# Interface variants of a minibinder against RsfS

Target, the ribosomal silencing factor RsfS from the FCB group of bacteria: MTDQIPQTLEICTEILQSKKAEDLVMMDLREVSDFSDYFLICTANSGPHSRALADAVQEGMKAAGHPPWHIEGYQTQNWILYDFVDLVVHIFQAEARSFYGLERLWGDAPTRTFEEQSSLLESG

Starting design, a 93-residue minibinder: EKLSRSEAIELIKEAAEKIANEFLEKYKDELGLKSEFGIKIVKWVLLRKGLNGGLKAWRESKSAKEFKKGLKEVMKELKKNQMEVAKEVVAQQ

In silico complex, binder last:
């Protein structure tokens, strides 16, 4: 029918924007890999911010009926991933994001960026 | 008698994780994986390969027995290809 963005992607995007995730990027992997359908990648500005983003994603996705299949990095906080099977969420501190370069790993994938001004609208 | 999707996903994870852990224990130094993040990325990519193959086997199966047979084949293929997969991940850095 339509090429609908998965509900998981919509929910996670809203959660991350509401918690002021920086440099939020969606990568559409469907045409370049059978690895996963989508990545959401963002930057946290601190360890506490990483934890806040991770907690919000886990809590909001679980409430929506989408518990994570796999989690890595929650304890170290410089790279946290939540794998929801159809969507993988990556929360990086800036140095880790740059060093590991996941965006370059699938550099041919269509990407979409999200403007931070959306989070200002949700603060009311 | 067919397993639910969530039951299948858990069996796939269990099988793939064992394979990935054994592989990384043996080959992480040869791959040049010195950081915890590098090791985690390779492991996770291997888990994803197992998940995708396993879910395909699950969708094509008509019973739990047929699924488990297909899953064995997926895991043999993962073991066969895991070095190539890991090297591709490292090279993309």
């Amino acid at each position: 029918m339509t090429d609908q963005i998965p509900q998981t992607l919509e929910i996670c995007t809203e959660i991350l924007q509401s918690k002021k995730a920086e440099d939020l990027v969606m990568m559409d992997l469907r045409e370049v890999s059978d690895f996963s359908d989508y990545f959401l990648i963002c930057t946290a500005n601190s360890g506490p911010h990483s934890r806040a983003l991770a907690d919000a994603v886990q809590e909001g996705m679980k409430a929506a009926g989408h518990p994570p299949w796999h989690i890595e990095g929650y304890q170290t906080q410089n790279w946290i991933l939540y794998d929801f099977v159809d969507l993988v969420v990556h929360i990086f501190q800036a140095e880790a994001r740059s060093f590991y370069g996941l965006e370059r790993l699938w550099g041919d994938a269509p990407t979409r960026t999200f403007e931070e001004q959306s989070s200002l609208l949700e603060s009311g | 008698e067919k397993l639910s999707r969530s039951e299948a996903i858990e069996l796939i994870k269990e099988a793939a994780e064992k394979i990935a852990n054994e592989f990384l224990e043996k080959y992480k130094d040869e791959l040049g994986l010195k950081s915890e993040f590098g090791i985690k990325i390779v492991k996770w990519v291997l888990l994803r390969k197992g998940l995708n193959g396993g879910l395909k086997a699950w969708r094509e199966s008509k019973s739990a027995k047929e699924f488990k047979k297909g899953l064995k084949e997926v895991m043999k293929e993962l073991k066969k290809n895991q070095m190539e997969v890991a090297k591709e991940v490292v090279a993309q850095q």

The binder's second helix lies across a target sheet bearing Trp69, His70, Trp79, Leu81 and Asp83. Target loops carrying Phe35 and Val85 flank one end of the site, and the target's helical Tyr100, Leu102 and Leu105 flank the other. Binder helices 1 and 3 add contacts at the edges.

All structures and changes in binding described here are computed predictions, with no measurement behind them. Each round edits the template, meaning the best binder so far.

## Helix 2 at the target's Phe35 and Asp83

Round 1 makes Arg48→Tyr, which is predicted to weaken binding greatly. The template's arginine forms a salt bridge with target Asp83, hydrogen-bonds to the backbone of target Phe35 and Val85, and rests against all three and Ser36. The tyrosine variant cannot be placed reliably on the target, plausibly because a rigid, neutral ring cannot reproduce that network.

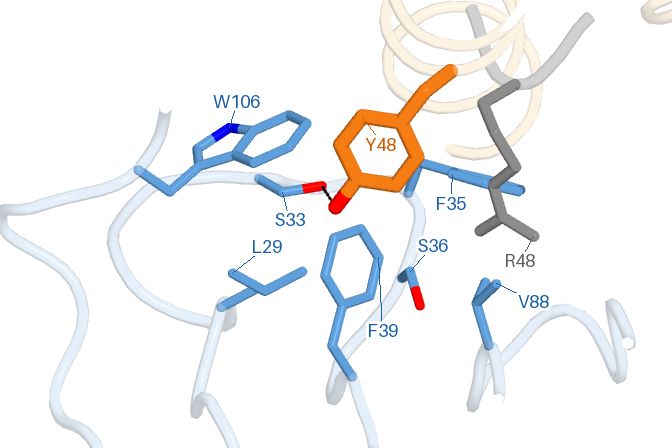
Arg48→Tyr near target Phe35, Ser36 and Phe39, with the old side chain gray, the new one orange and target residues blue. The close-ups each come from a single predicted structure, whose polar contacts are dashed; the text counts only contacts that most of the models share.

In round 2, Arg48→Val brings a large predicted loss. No dependable binding arrangement emerges. Valine is short and nonpolar, so it presumably leaves the target's acid and backbone groups without a partner.

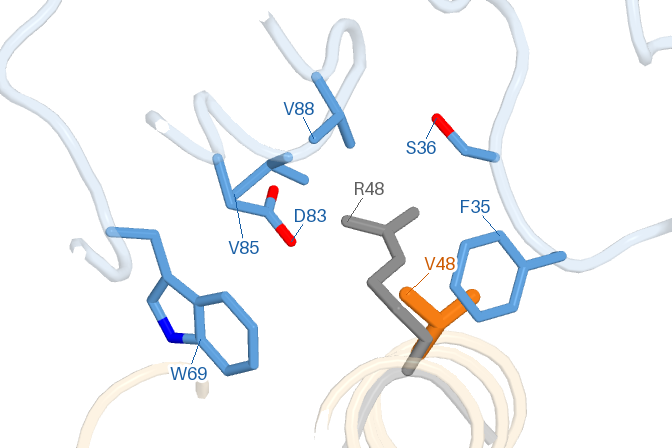
Arg48→Val, laid onto the earlier design's pose, with target Phe35, Asp83 and Val85.

Round 3 combines Leu47→Gln + Arg48→Glu and comes out far behind in the prediction. Binder Leu47 normally leans on target Trp69 and His70, but this variant's placement is uncertain. Glutamate could repel target Asp83 and glutamine could spoil the aromatic packing; their effects cannot be separated here.

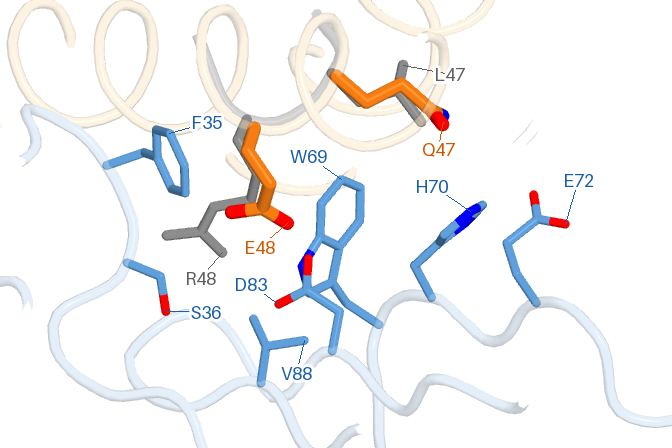
Leu47→Gln + Arg48→Glu with target Phe35, Trp69, His70 and Asp83.

## Along the target's Trp69 and Trp79

Lys13→Met, on helix 1 in round 4, is expected to hurt. Lysine lies against target Trp69 and hydrogen-bonds to its backbone and to target His70. Methionine keeps only the packing, and binder Ile9 also loses its contact with that tryptophan. The lysine's amino group therefore seems to matter.

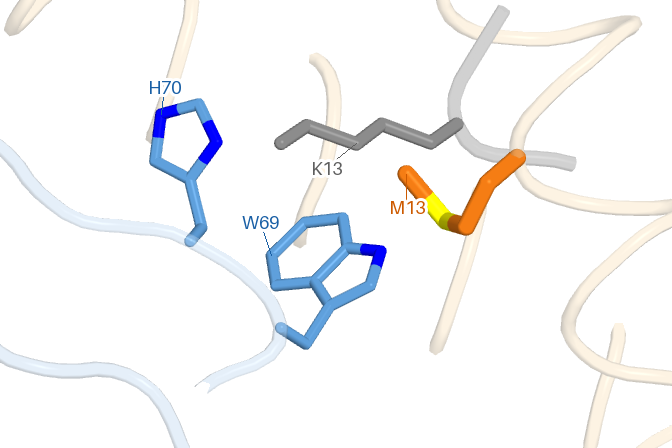
Lys13→Met beside target Trp69 and His70.

Ile41→Leu, on helix 2 in round 5, is expected to help. The side chain shifts from target Trp79 to Leu102. Binder Lys40 now meets target Trp79, binder Lys43 forms a salt bridge with target Glu72, and the backbone of binder Ile9 hydrogen-bonds to target Trp69. Moving the side chain's branch away from the backbone may let the helix settle better. Leu41 enters the template.

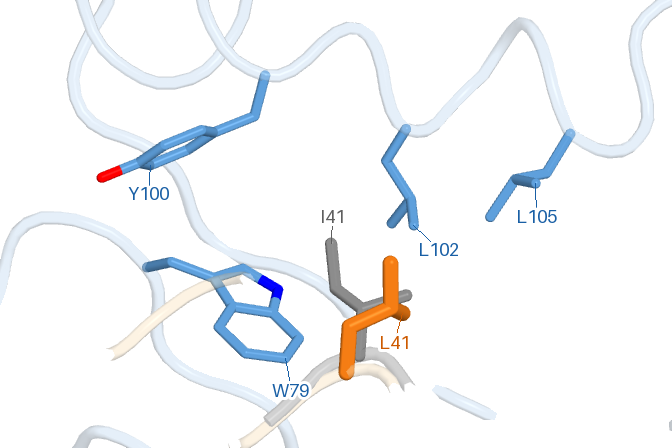
Ile41→Leu among target Trp79, Tyr100, Leu102 and Leu105.

Round 6 tries Phe37→Glu, and the predicted loss is large. The phenylalanine, early in helix 2, sits against target Trp79 and Tyr100, whereas glutamate only grazes target Thr76, Asn78 and Tyr100. Binder Lys43 also loses its salt bridge. New packing by binder Ile9 and Leu41 apparently cannot make up for the ring in this setting.

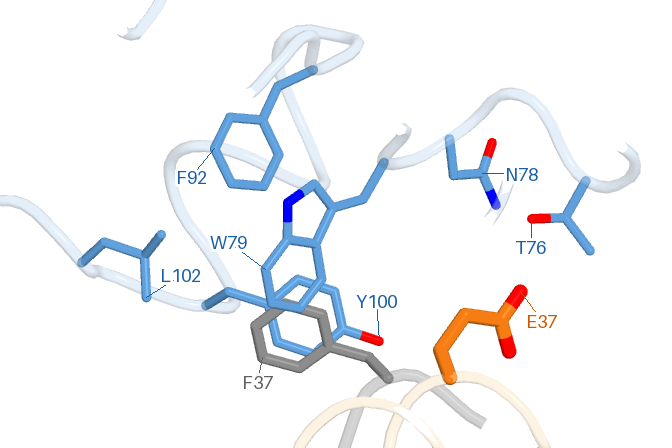
Phe37→Glu with target Thr76, Asn78, Trp79 and Tyr100.

With Leu47→Asp, round 7 falls far behind in the prediction. Aspartate finds no lasting contact where leucine covered target Trp69 and His70, and the contacts that binder Ile9, Lys40 and Lys43 gained in round 5 disappear. A short, charged side chain probably suits this aromatic surface poorly.

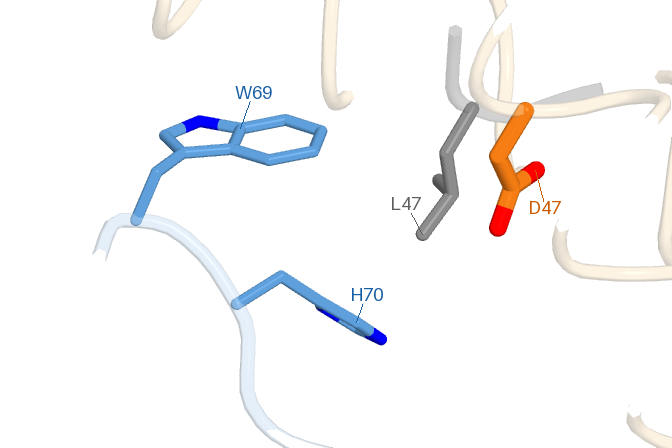
Leu47→Asp next to target Trp69 and His70.

Round 8 pairs Leu41→Val + Gln93→Met and is predicted to weaken binding sharply. Valine touches target Trp79 instead of Leu102, as isoleucine did, and the same three supporting contacts vanish. At the binder's C-terminus, methionine gives up glutamine's faint contact with target Tyr100 and Leu105. The resemblance to isoleucine points toward position 41, but neither edit is tested alone.

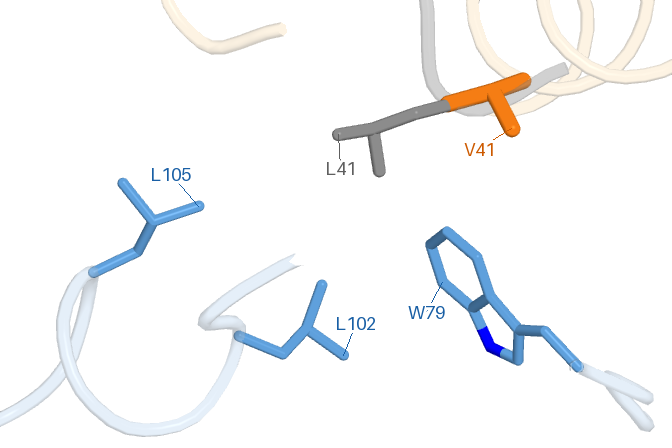
Leu41→Val with target Trp79, Leu102 and Leu105.

In round 9, Lys40→Met leaves predicted binding about the same. Both side chains reach from helix 2 to target Glu72 and Trp79, and methionine also meets Gly73. Lysine's hydrocarbon stem may already supply most of the useful packing. The template keeps Lys40.

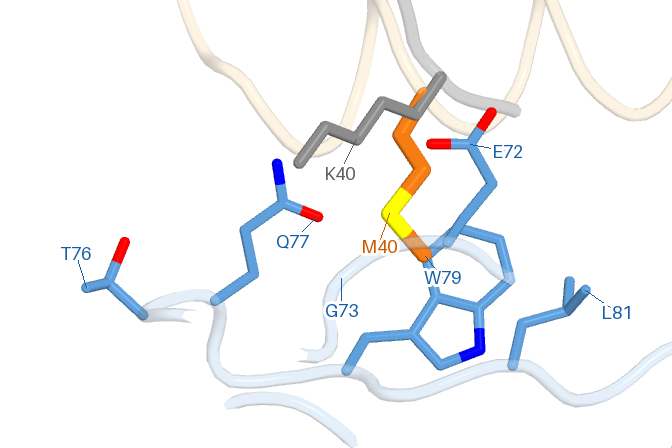
Lys40→Met near target Glu72, Gly73 and Trp79.

## Around the target's Val85

Round 10 makes Leu51→Ala, which is expected to hurt considerably. This helix 2 leucine spans target Trp69 and Val85, while alanine reaches only the tryptophan, probably leaving a hydrophobic gap. The salt bridge from binder Lys43 to target Glu72 is lost too.

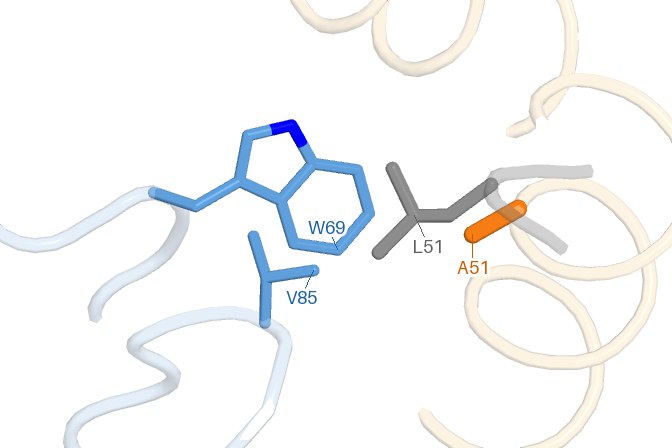
Leu51→Ala beside target Trp69 and Val85.

Arg48→Asn + Gln92→Asn gives a large predicted loss in round 11. The edits shorten both the arginine that reaches target Asp83 and the helix 3 glutamine that touches target Leu105, and no trustworthy complex results. Rounds 1 and 2 suggest that losing the arginine would be enough, although the second edit's share is unknown.

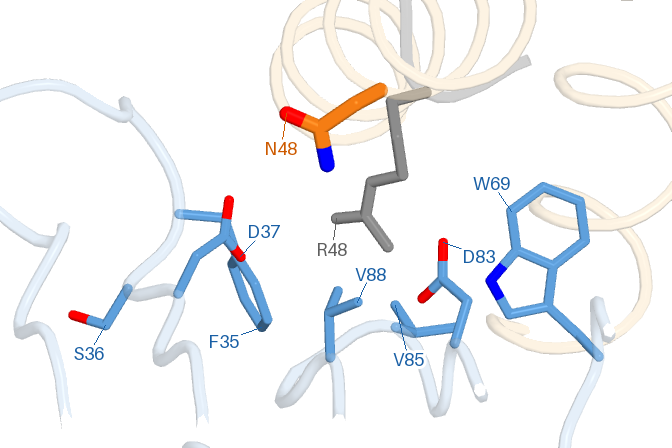
Arg48→Asn with target Phe35, Ser36, Asp83 and Val85.

Round 12 makes Ile9→Leu, which is predicted to strengthen binding. This helix 1 position retains its packing and backbone hydrogen bond with target Trp69 and now reaches target Val85 as well. Leucine's shape seems to cover more of the patch it shares with binder Leu51. The template now carries Leu9 and Leu41.

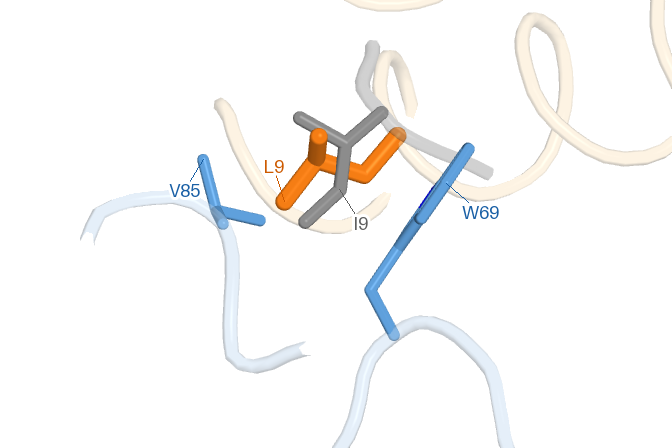
Ile9→Leu beside target Trp69 and Val85.

## Helix 2 across the target's sheet

Round 13 repeats Phe37→Glu on this template and comes out behind in the prediction. Glutamate now hydrogen-bonds to target Asn78 and rests on Tyr100, while binder Lys40 gains a hydrogen bond to the backbone of target Trp79. The loss is milder than in round 6, but these polar contacts apparently do not repay the missing ring contact with that tryptophan.

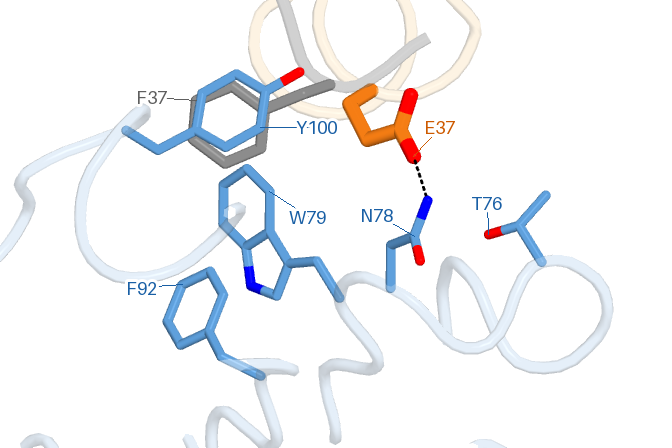
Phe37→Glu near target Asn78, Trp79 and Tyr100.

Round 14 repeats Lys40→Met, with no appreciable change predicted. Methionine again adds target Gly73 to its contacts with Glu72 and Trp79, and binder Lys43 gains packing against target Glu72. The extra contact brings no evident advantage, and the template stands.

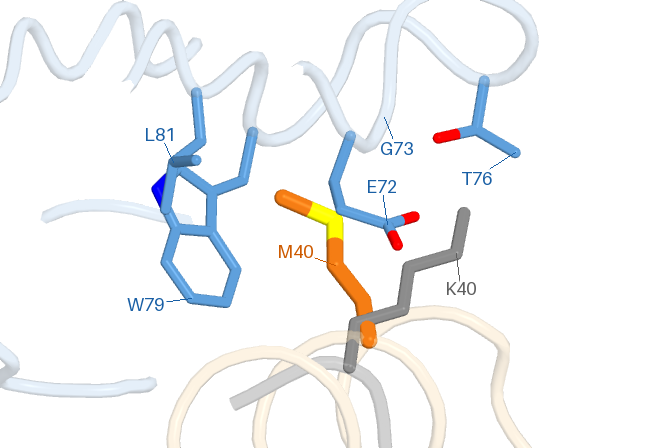
Lys40→Met with target Glu72, Gly73, Trp79 and Leu81.

Trp44→Asp, in round 15, is expected to hurt severely. From the middle of helix 2, the tryptophan nestles among target Phe35, Phe39, Leu81, Val88 and His90 and donates a hydrogen bond to Asp83. The variant has no convincing docked position. Aspartate would probably leave this largely nonpolar pocket empty while bringing a negative charge near the target's own.

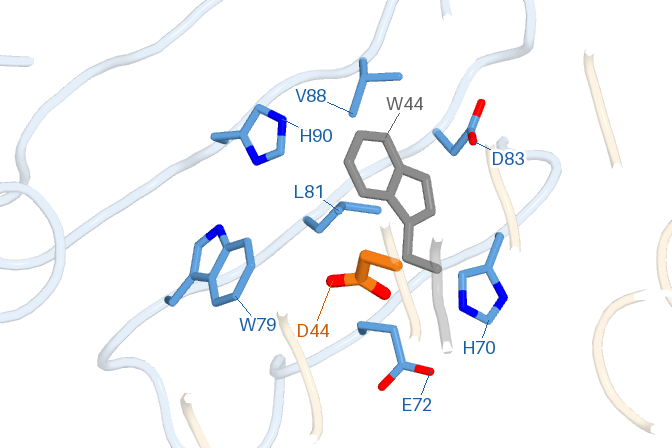
Trp44→Asp among target Leu81, Asp83, Val88 and His90.

For round 16, Leu47→Ile yields a predicted loss. Isoleucine still touches target Trp69 and His70, but binder Lys13 loses its hydrogen bond to that histidine and binder Lys40 parts from target Glu72. The edited residue's own contacts do not explain the result; branching next to the backbone may disturb the surrounding fit.

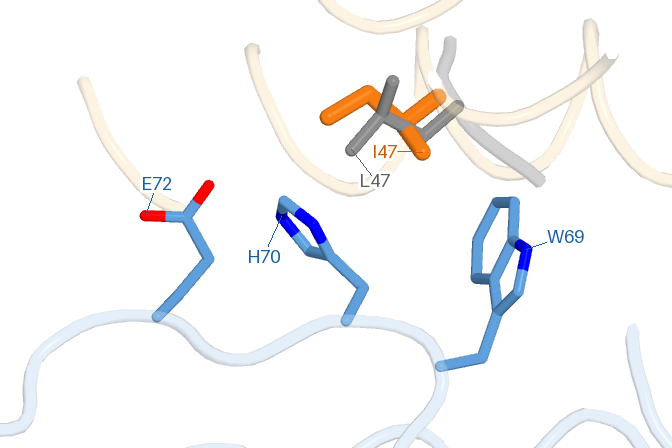
Leu47→Ile with target Trp69, His70 and Glu72.

Round 17 combines Phe37→Glu + Lys40→Met and comes out ahead in the prediction. Glutamate hydrogen-bonds to target Asn78 while lying against both Trp79 and Tyr100, and methionine reaches target Leu81 as well as Glu72 and Trp79. Binder Ser35 and the backbone of binder Gly38 gain hydrogen bonds to target Tyr100, although binder Lys13 and Asn52 each lose one elsewhere.

On the same template, the glutamate alone is a predicted loss and the methionine alone is neutral, so the gain belongs to the pair. Perhaps methionine supplies nonpolar cover around target Trp79 while removal of the ring lets the start of helix 2 approach target Tyr100. Both edits join the template.

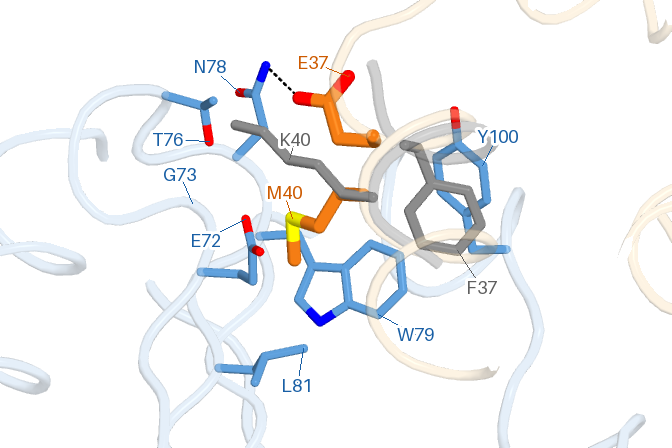
Phe37→Glu + Lys40→Met with target Glu72, Asn78, Trp79, Leu81 and Tyr100.

## The flanks of the site

In round 18, Leu51→Phe is predicted to weaken binding greatly. The ring still meets target Trp69 and Val85, but binder Arg5 loses its salt bridge with target Asp86. Binder Leu9 and Arg48 also lose packing against target Val85 and Asp83, respectively. The bulkier side chain probably crowds its neighbours, and together with the alanine result this suggests a space sized for leucine.

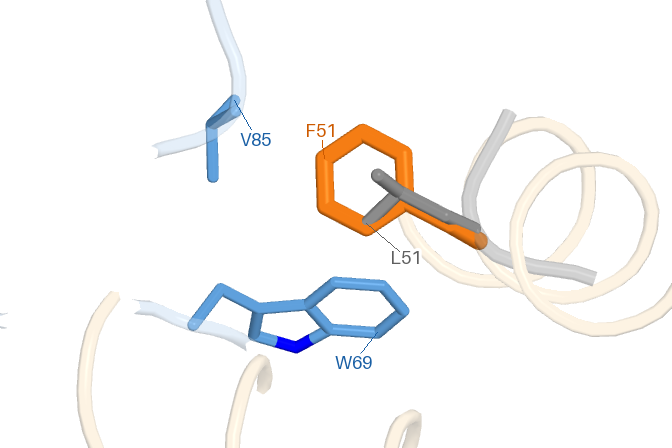
Leu51→Phe beside target Trp69 and Val85.

Round 19 tries Gln93→Phe, and predicted binding stays roughly level. Either side chain lies against target Tyr100, and binder Asn52 regains a hydrogen bond to the backbone of target Phe35. The chain's end may be too mobile to profit from an aromatic ring. The edit is not carried forward.

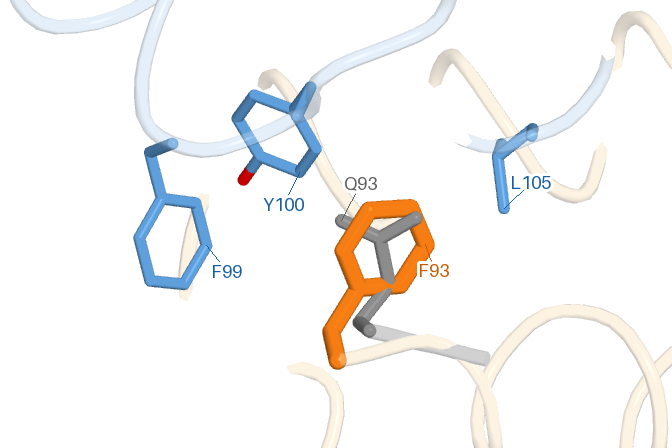
Gln93→Phe near target Phe99, Tyr100 and Leu105.

## The whole interface

The best design is the round 17 template, carrying Ile9→Leu + Phe37→Glu + Lys40→Met + Ile41→Leu. It comes out far ahead of the starting design in the prediction, and its interface is modelled with confidence.

Its sequence: EKLSRSEALELIKEAAEKIANEFLEKYKDELGLKSEEGIMLVKWVLLRKGLNGGLKAWRESKSAKEFKKGLKEVMKELKKNQMEVAKEVVAQQ

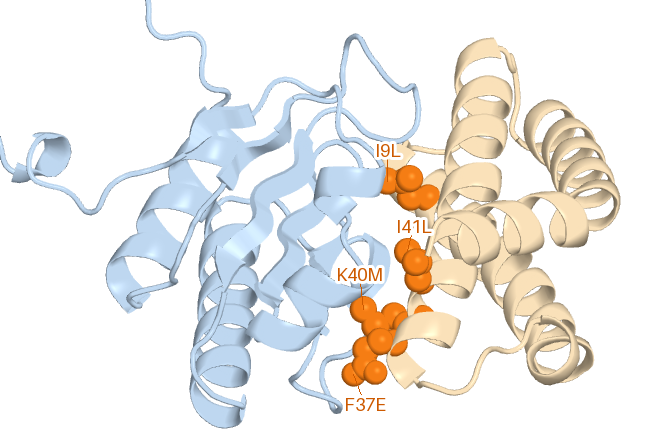
The final complex, with the target pale blue, the binder pale orange and side chains that differ from the start as orange spheres.

The predictions favor a binder anchored by Trp44 and Arg48 on helix 2. The first offers a large aromatic surface and a hydrogen-bond donor, and the second a long, positively charged side chain that reaches the target's loop backbones. Both engage target Asp83, and every variant replacing either loses its well-defined placement.

Around target Trp69, the predictions favor leucine at binder positions 9, 47 and 51, with Lys13 supplying polar contact. Leucine is also preferred at binder position 41, near target Trp79 and Leu102. Shape counts along with hydrophobicity, since isoleucine ranks behind leucine at positions 9, 41 and 47. Near target Asn78 and Tyr100, binder Glu37 is favored together with Met40; when position 40 is lysine, phenylalanine does better at 37. Binder position 93 accepts glutamine or phenylalanine about equally.

The changes to avoid, as modelled, are replacing either anchor, putting aspartate at binder position 47, shrinking or enlarging Leu51, and introducing Glu37 without its methionine partner.